A methionine, lying between a run of acidic residues and the last helix of the chain, is the landmark of this site on a bacterial co-chaperone DjlA N-terminal domain-containing protein. All structures and binding effects described here were computed, and none was measured at the bench.

Target: MGLLSMFRSDKPAKKASDDVLLLHTMLLMAGADGYLDQAEVETVEAYFTQLPEFEGKAFQDIYGEAKKLVARFPNLRESVKALSGLSNEKVRKKAFVLAADLAMASGDVDENEDELLTAMQRILEIDDGTAQKVLEVLSMKYAR

Starting minibinder: SEEERELRAALRYLRTPAGRRIYAKGREIAREVGRRWSGRPARLLFHRAVNAEARKAGAEPDLAFHTALYLYRKFLGR

Structure prediction before any mutation:
Amino acid sequence: MGLLSMFRSDKPAKKASDDVLLLHTMLLMAGADGYLDQAEVETVEAYFTQLPEFEGKAFQDIYGEAKKLVARFPNLRESVKALSGLSNEKVRKKAFVLAADLAMASGDVDENEDELLTAMQRILEIDDGTAQKVLEVLSMKYAR
Amino acid sequence: SEEERELRAALRYLRTPAGRRIYAKGREIAREVGRRWSGRPARLLFHRAVNAEARKAGAEPDLAFHTALYLYRKFLGR
Repeated sequence: MGLLSMFRSDKPAKKASDDVLLLHTMLLMAGADGYLDQAEVETVEAYFTQLPEFEGKAFQDIYGEAKKLVARFPNLRESVKALSGLSNEKVRKKAFVLAADLAMASGDVDENEDELLTAMQRILEIDDGTAQKVLEVLSMKYAR
Repeated sequence: SEEERELRAALRYLRTPAGRRIYAKGREIAREVGRRWSGRPARLLFHRAVNAEARKAGAEPDLAFHTALYLYRKFLGR
């Protein structure tokens, strides 16, 4: 690869960083019905403040990067494909856990959540056995 | 509508030999999940498990999704 390949007209696929993609995952799940109300944003921000990937980072900065990411797609739903950019299996599993957690915490968007979680499982390459274990453990969190 | 079409496809599938096996698995899964869980956990666990079983049995993703949704409503919920 010479210097000239750096100037080819092909636009390289630009991957968002793992922290942006993790926030994107949470925003997608929280807004699965197409809306993000104040309570849903506050829930996502609470997760943001507790994850090591975001230590020392401002929510609005990472949120701004996530919005730029979404704008590169025809719509919010198609932007789920960006999650294939997560850098390794460990962070892909973390993304799935966060998505499933939000799905169980959220209100009245059952069909949209199921569809989105199914797409995320495929894109994040989470096998069915692992997905089942994650849901079982999280069910213990939300058991009454 | 598209939702009615997908429901009809799931009902047709459930009358096939493969679909009958998924129906039986779904009933068993509903008993196991319903014994241990309720609400959103039960819904997500049931739907994921039945969806996975249907896909393993060769159902296309959309069919597996809607079959699992129909069986959830039938066995565990609204």

Each round made one edit to the baseline, meaning the best design up to that point. The binder had 78 residues, so every higher residue number belongs to the target.

## Round 1: Ala49Gly

Ala49Gly removed a methyl group in the binder's third helix that only grazed target Gln132. The edited binder was predicted to engage the target less tightly than the baseline. It could not be placed reliably, so contacts offered no explanation, though glycine may have destabilized the helix.

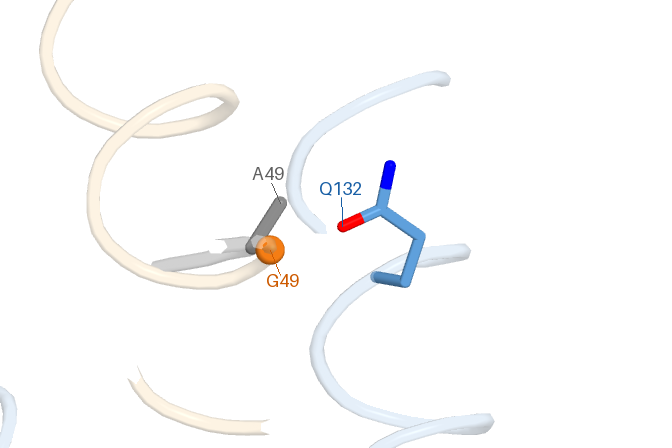
Ala49Gly beside target Gln132, with the old side chain in gray, the new one in orange and target residues in blue. Each close-up shows one of several predicted models, with close polar atoms joined by dashes; a bond that most other predictions lack is treated as absent in the text.

## Round 2: Trp37Phe

Trp37Phe shrank a binder loop residue that rested against target Ser139, Met140 and Ala143. Benchmarked against the baseline, the variant ranked lower for predicted binding. No dependable arrangement emerged, and the smaller ring perhaps covered too little of the target's C-terminal end.

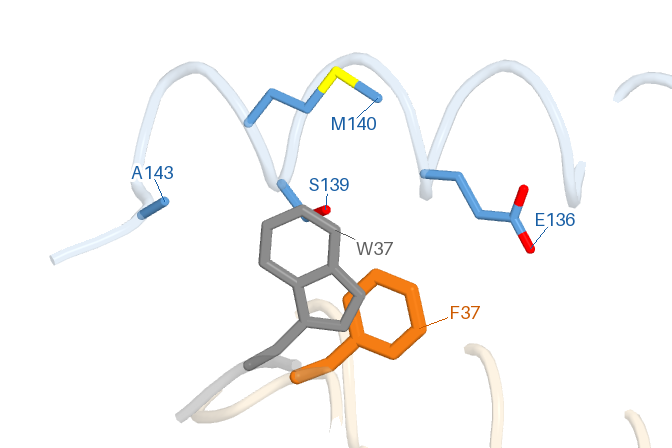
Trp37Phe with target Glu136, Ser139, Met140 and Ala143.

## Round 3: Leu44Tyr

Next came Leu44Tyr, at a third-helix leucine that touched target Ala103 and Met104. It hurt predicted binding. The complex was too uncertain to interpret, but a rigid aromatic ring may have fitted this spot less well than leucine.

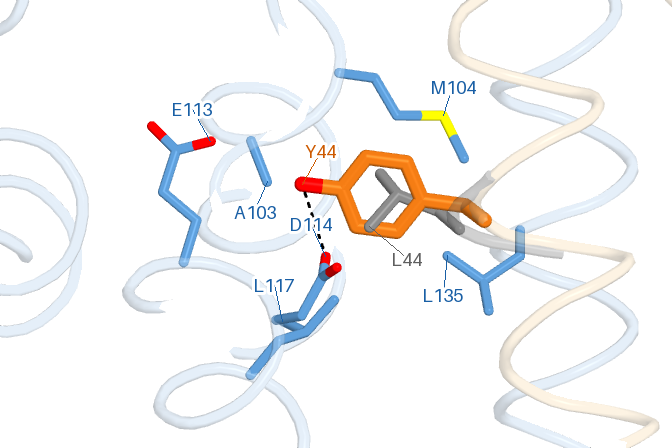
Leu44Tyr among target Ala103, Met104, Leu117 and Leu135.

## Round 4: Arg40Lys

Arg40Lys kept the positive charge of a third-helix residue that leaned on target Met104. Swapped into the baseline, it greatly boosted predicted binding and was carried forward.

Lys40 formed a salt bridge with target Glu113, hydrogen bonded to Ser106 and the backbones of Ala103 and Asp108, and lay against Val109. Binder Arg48 also gained a hydrogen bond to target Gln121 and contact with Ala131. Lysine's compact ammonium group probably fitted a cluster of oxygens that arginine's broad, flat tip could not.

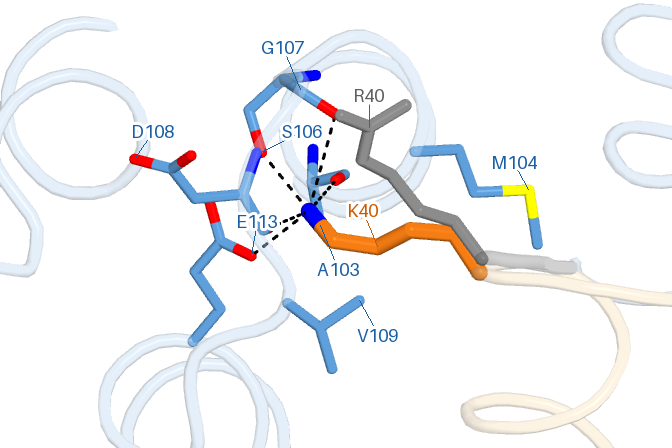
Arg40Lys with target Ala103, Met104, Ser106, Asp108, Val109 and Glu113.

## Round 5: Phe65Lys

Phe65Lys replaced a ring in the binder's fourth helix that lay over target Asp114, Glu115 and Thr118. For predicted binding, the edit was essentially inconsequential, and Phe65 stayed. Lys65 made a salt bridge with Glu115, while binder Arg48 traded its Thr118 hydrogen bond for a salt bridge with Asp128. These and other shifts may have cancelled out.

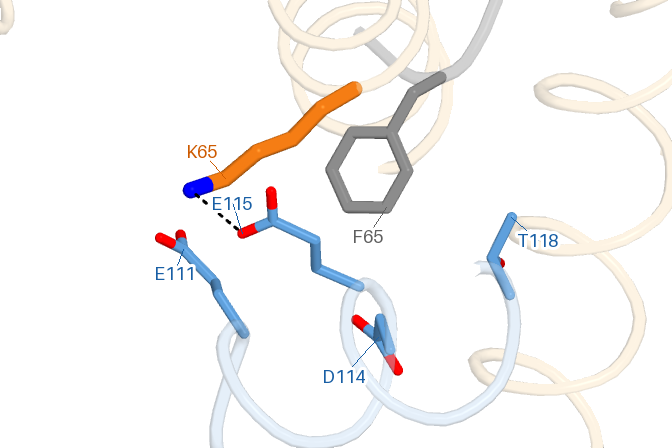
Phe65Lys with target Glu111, Asp114, Glu115 and Thr118.

## Round 6: Leu44Gly

Leu44Gly deleted a side chain that now touched target Met104 and Leu135. The binder bearing it was predicted to hold the target far less tightly than the baseline did. No trustworthy placement resulted, and the edit likely cost both hydrophobic contact and helix stability.

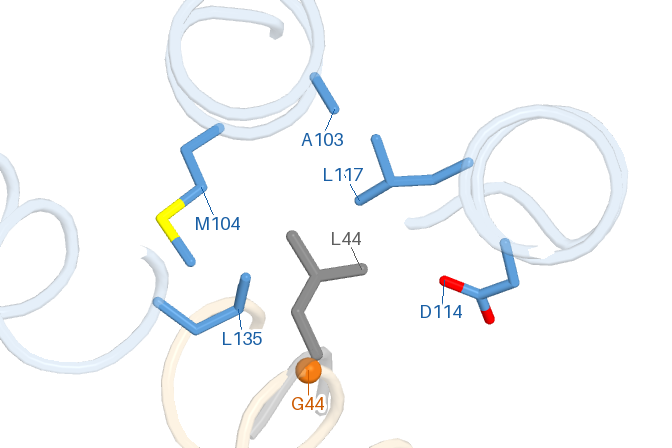
Leu44Gly among target Ala103, Met104, Leu117 and Leu135.

## Round 7: Arg43Asn

Arg43Asn shortened a third-helix residue that contacted target Val109 and formed a salt bridge with Asp114. Against the baseline, the variant ranked far lower for computed binding. Asn43 still reached Val109 but lost the salt bridge, and a small polar side chain probably offered too little surface to compensate.

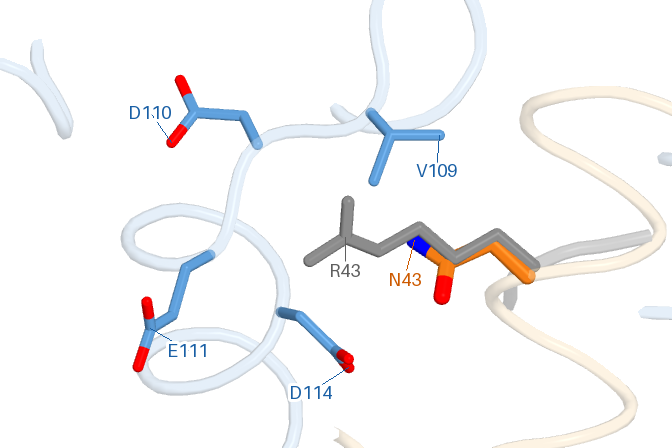
Arg43Asn with target Val109, Asp110, Glu111 and Asp114.

## Round 8: Arg55Pro

Arg55Pro replaced the third-helix arginine that paired with target Asp128. It hurt modelled binding. Pro55 made no lasting target contact, and binder Arg48 lost its hold on Gln121 and Ala131. Either the missing salt bridge or proline's tendency to distort helices could have been responsible.

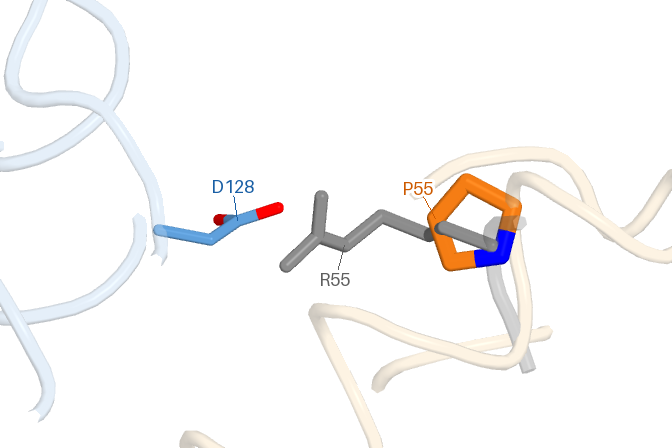
Arg55Pro beside target Asp128.

## Round 9: Phe65Ser

Phe65Ser put a small hydroxyl side chain where the ring had covered target Asp114, Glu115 and Thr118. Introduced into the baseline, it left predicted binding about the same and was not kept. Ser65 only brushed Thr118, and binder Glu6 came near the like-charged target Glu115. The ring apparently contributed little in this design.

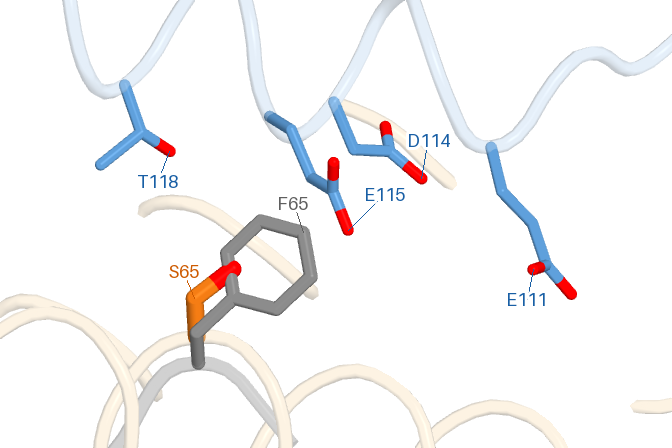
Phe65Ser with target Asp114, Glu115 and Thr118.

## Round 10: Leu44Trp

Leu44Trp enlarged the binder residue seated against target Met104 and Leu135. For predicted binding, it was harmful. Trp44 kept both partners and added Ala103, Glu113, Asp114 and Leu117, but binder Pro41 lost Met104, and binder Arg48 lost Gln121 and Ala131. The bulk probably displaced its neighbors. With tyrosine and glycine also ranking lower, the spot seemed to suit a medium-sized hydrophobic residue.

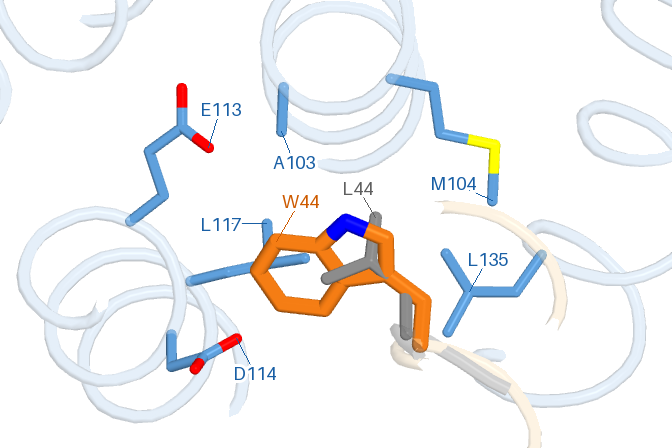
Leu44Trp among target Ala103, Met104, Glu113, Asp114, Leu117 and Leu135.

## Round 11: Pro41Asp

Pro41Asp added a negative charge early in the third helix, where proline touched target Met104 and Ser139. This binder was expected to engage the target far less tightly than the baseline. Its position on the target was unresolved, but burying a carboxylate beside methionine would plausibly be costly.

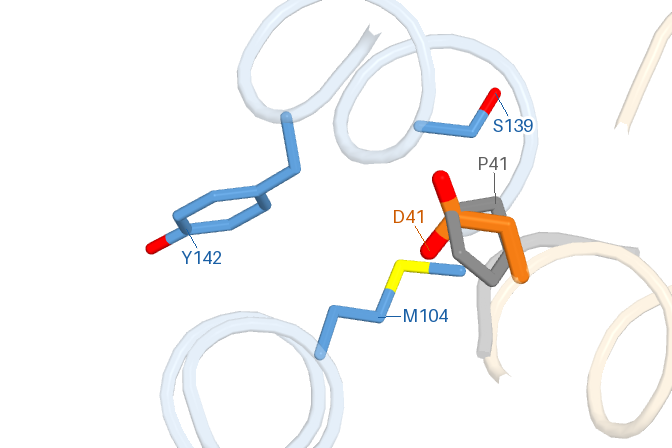
Pro41Asp with target Met104, Ser139 and Tyr142.

## Round 12: Arg43Phe

Arg43Phe put an aromatic ring in place of the arginine that touched target Val109 and paired with Asp114. Compared with the baseline, the variant ranked higher for predicted binding, so Phe43 joined Lys40.

Phe43 lay against Val109 and Asp114. Target Asp114 also gained a hydrogen bond from binder His47 and contact with binder Leu44. Read alongside Arg43Asn, this suggested that the salt bridge was dispensable provided a large side chain still covered the patch.

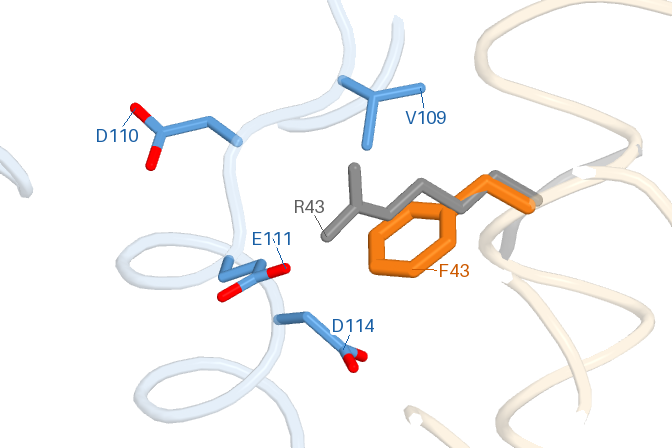
Arg43Phe with target Val109, Asp110, Glu111 and Asp114.

## Round 13: Arg73Glu

Arg73Glu reversed the charge of a fourth-helix residue that formed a salt bridge with target Glu111. It made no clear difference to predicted binding, and Arg73 stayed. Glu73 had no consistent target partner. The original pair may have been worth little, as is common for salt bridges exposed to water.

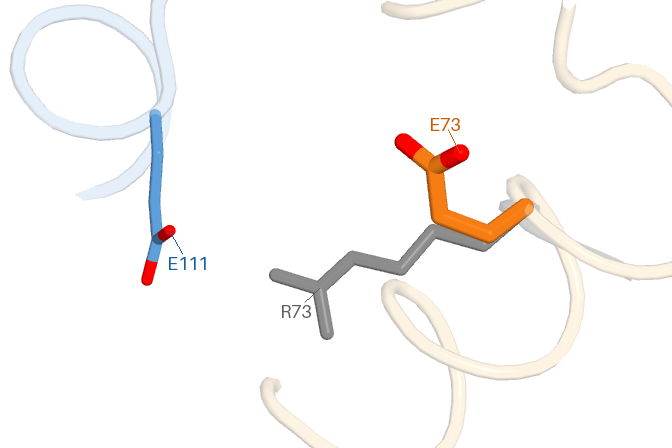
Arg73Glu beside target Glu111.

## Round 14: Pro41Gln

Pro41Gln placed a neutral amide where proline met target Met104 and Ser139. Swapped into the baseline, it hardly altered computed binding and was not retained. Gln41 kept both contacts, although binder Leu44 lost Leu135. The earlier aspartate penalty therefore probably reflected charge or shape more than a need for proline.

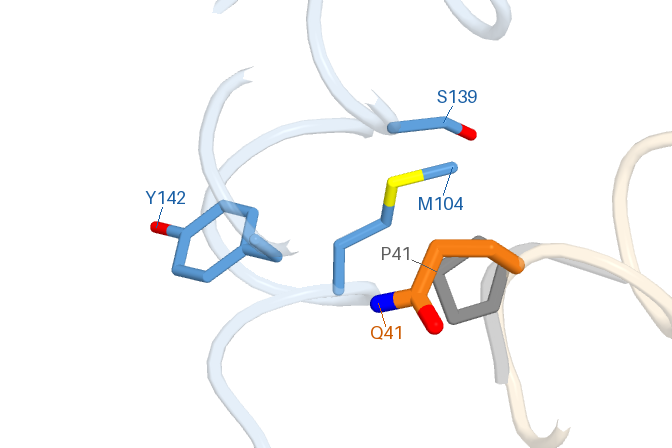
Pro41Gln with target Met104, Ser139 and Tyr142.

## Round 15: Ala52His

Ala52His enlarged a third-helix residue that sat against target Asp128. For modelled binding, the edit was detrimental. His52 kept that contact and added a hydrogen bond to Asp128, so the contacts did not explain the decline.

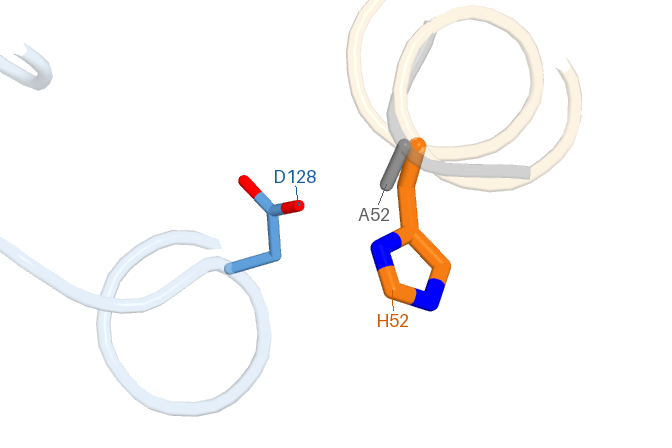
Ala52His beside target Asp128.

## Round 16: Arg48Phe

Arg48Phe replaced a third-helix arginine that by now paired with target Asp114, hydrogen bonded to Thr118 and ran along Leu117 and Leu135. The binder bearing it was predicted to engage the target far more tightly, and it became the baseline.

Phe48 gave up the polar bonds and nestled against Leu117, Thr118, Gln121 and Leu135. The two leucines likely made this a largely hydrophobic patch, which a ring could cover without the cost of stripping water from a charge.

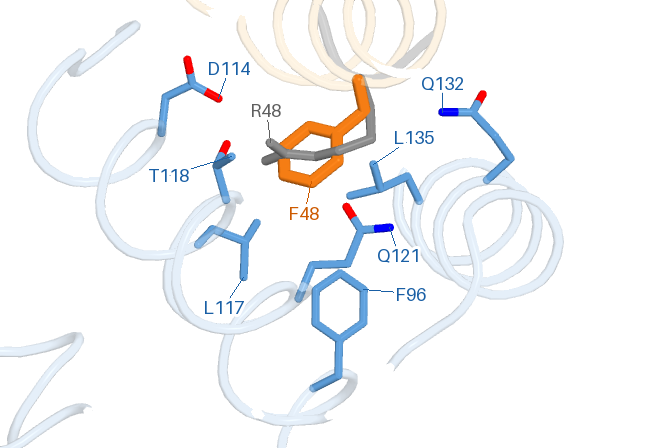
Arg48Phe among target Asp114, Leu117, Thr118, Gln121 and Leu135.

## Round 17: Arg73Ser

Arg73Ser trimmed the binder's salt bridge partner for target Glu111. The variant ranked about level with the baseline for predicted binding and was set aside. Ser73 made no persistent target contact, again suggesting that this bridge mattered little.

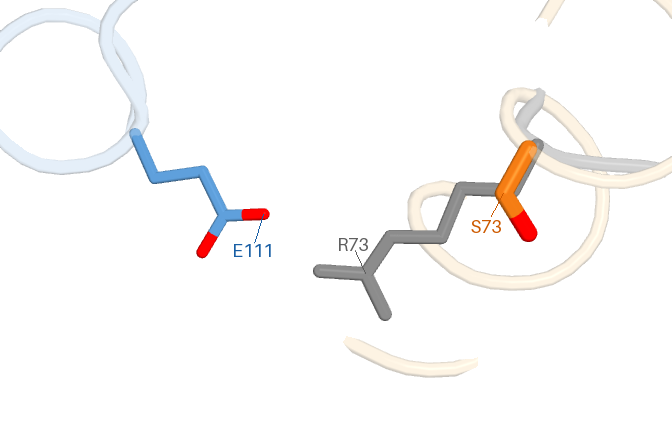
Arg73Ser beside target Glu111.

## Round 18: Phe48Asp

Then came Phe48Asp, at the ring touching target Leu117, Thr118, Gln121 and Leu135. It hurt predicted binding severely. Asp48 retained only Leu135. It probably left the hydrophobic patch uncovered while bringing negative charge near target Asp114 and Asp128.

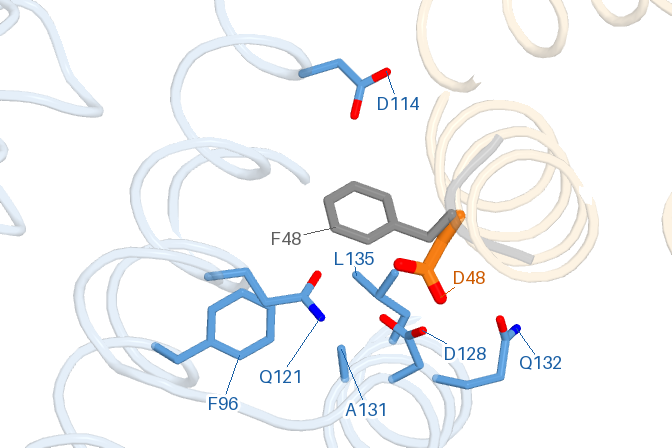
Phe48Asp among target Asp114, Gln121, Asp128 and Leu135.

## Round 19: Phe65Asn

Phe65Asn substituted a short amide for the ring over target Asp114, Glu115 and Thr118. Placed in the baseline, it impaired predicted binding. Asn65 only skimmed those residues, binder Leu44 lost Asp114, and binder Phe48 gained target Phe96. Losing the ring could not readily explain this, since lysine and serine had been tolerated. Either asparagine itself or the newer baseline, with Phe43 and Phe48, may have made the difference.

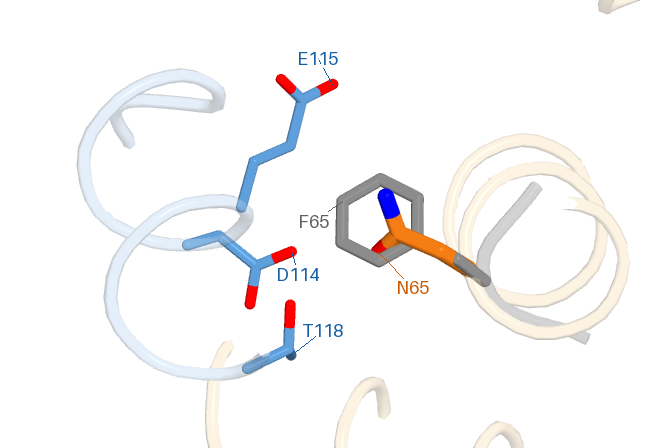
Phe65Asn with target Asp114, Glu115 and Thr118.

## What the predictions favored

The best design carried Arg40Lys/Arg43Phe/Arg48Phe. It ranked far above the start for predicted binding, and its interface was modelled with confidence.

Final sequence: SEEERELRAALRYLRTPAGRRIYAKGREIAREVGRRWSGKPAFLLFHFAVNAEARKAGAEPDLAFHTALYLYRKFLGR

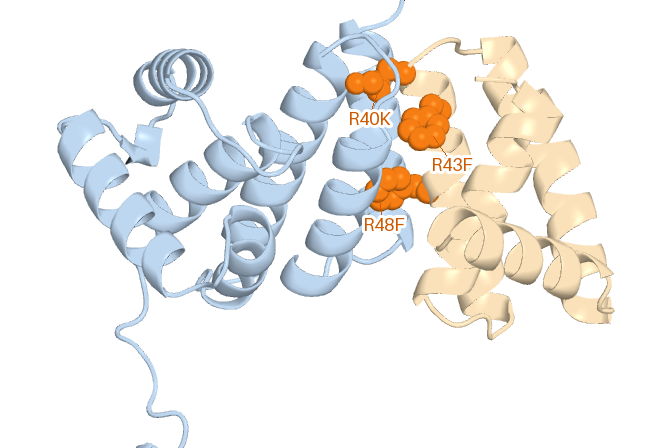
The whole final complex, with the target in pale blue, the binder in pale orange and the side chains changed by Arg40Lys/Arg43Phe/Arg48Phe as orange spheres.

The predictions favored an interface carried by the binder's third helix. They preferred lysine at 40 for the oxygens around target Ser106 and Glu113, phenylalanine at 43 over Val109 and Asp114, and phenylalanine at 48 against Leu117 and Leu135. Leucine at 44 beat both larger and smaller replacements. In support, they favored keeping binder Trp37 on the target's C-terminal end, Arg55 opposite Asp128, and alanines at 49 and 52.

Binder position 41 accepted proline or glutamine, and 73 tolerated even charge reversal. Position 65 was less clear, with phenylalanine the safest choice. The predictions argued against aspartate at 41 or 48, asparagine at 43 or 65, large rings at 44, histidine at 52, and new glycines or prolines within the third helix. Although the site was acidic, they rewarded positive charge only at particular spots, and preferred well-fitted nonpolar side chains across its middle.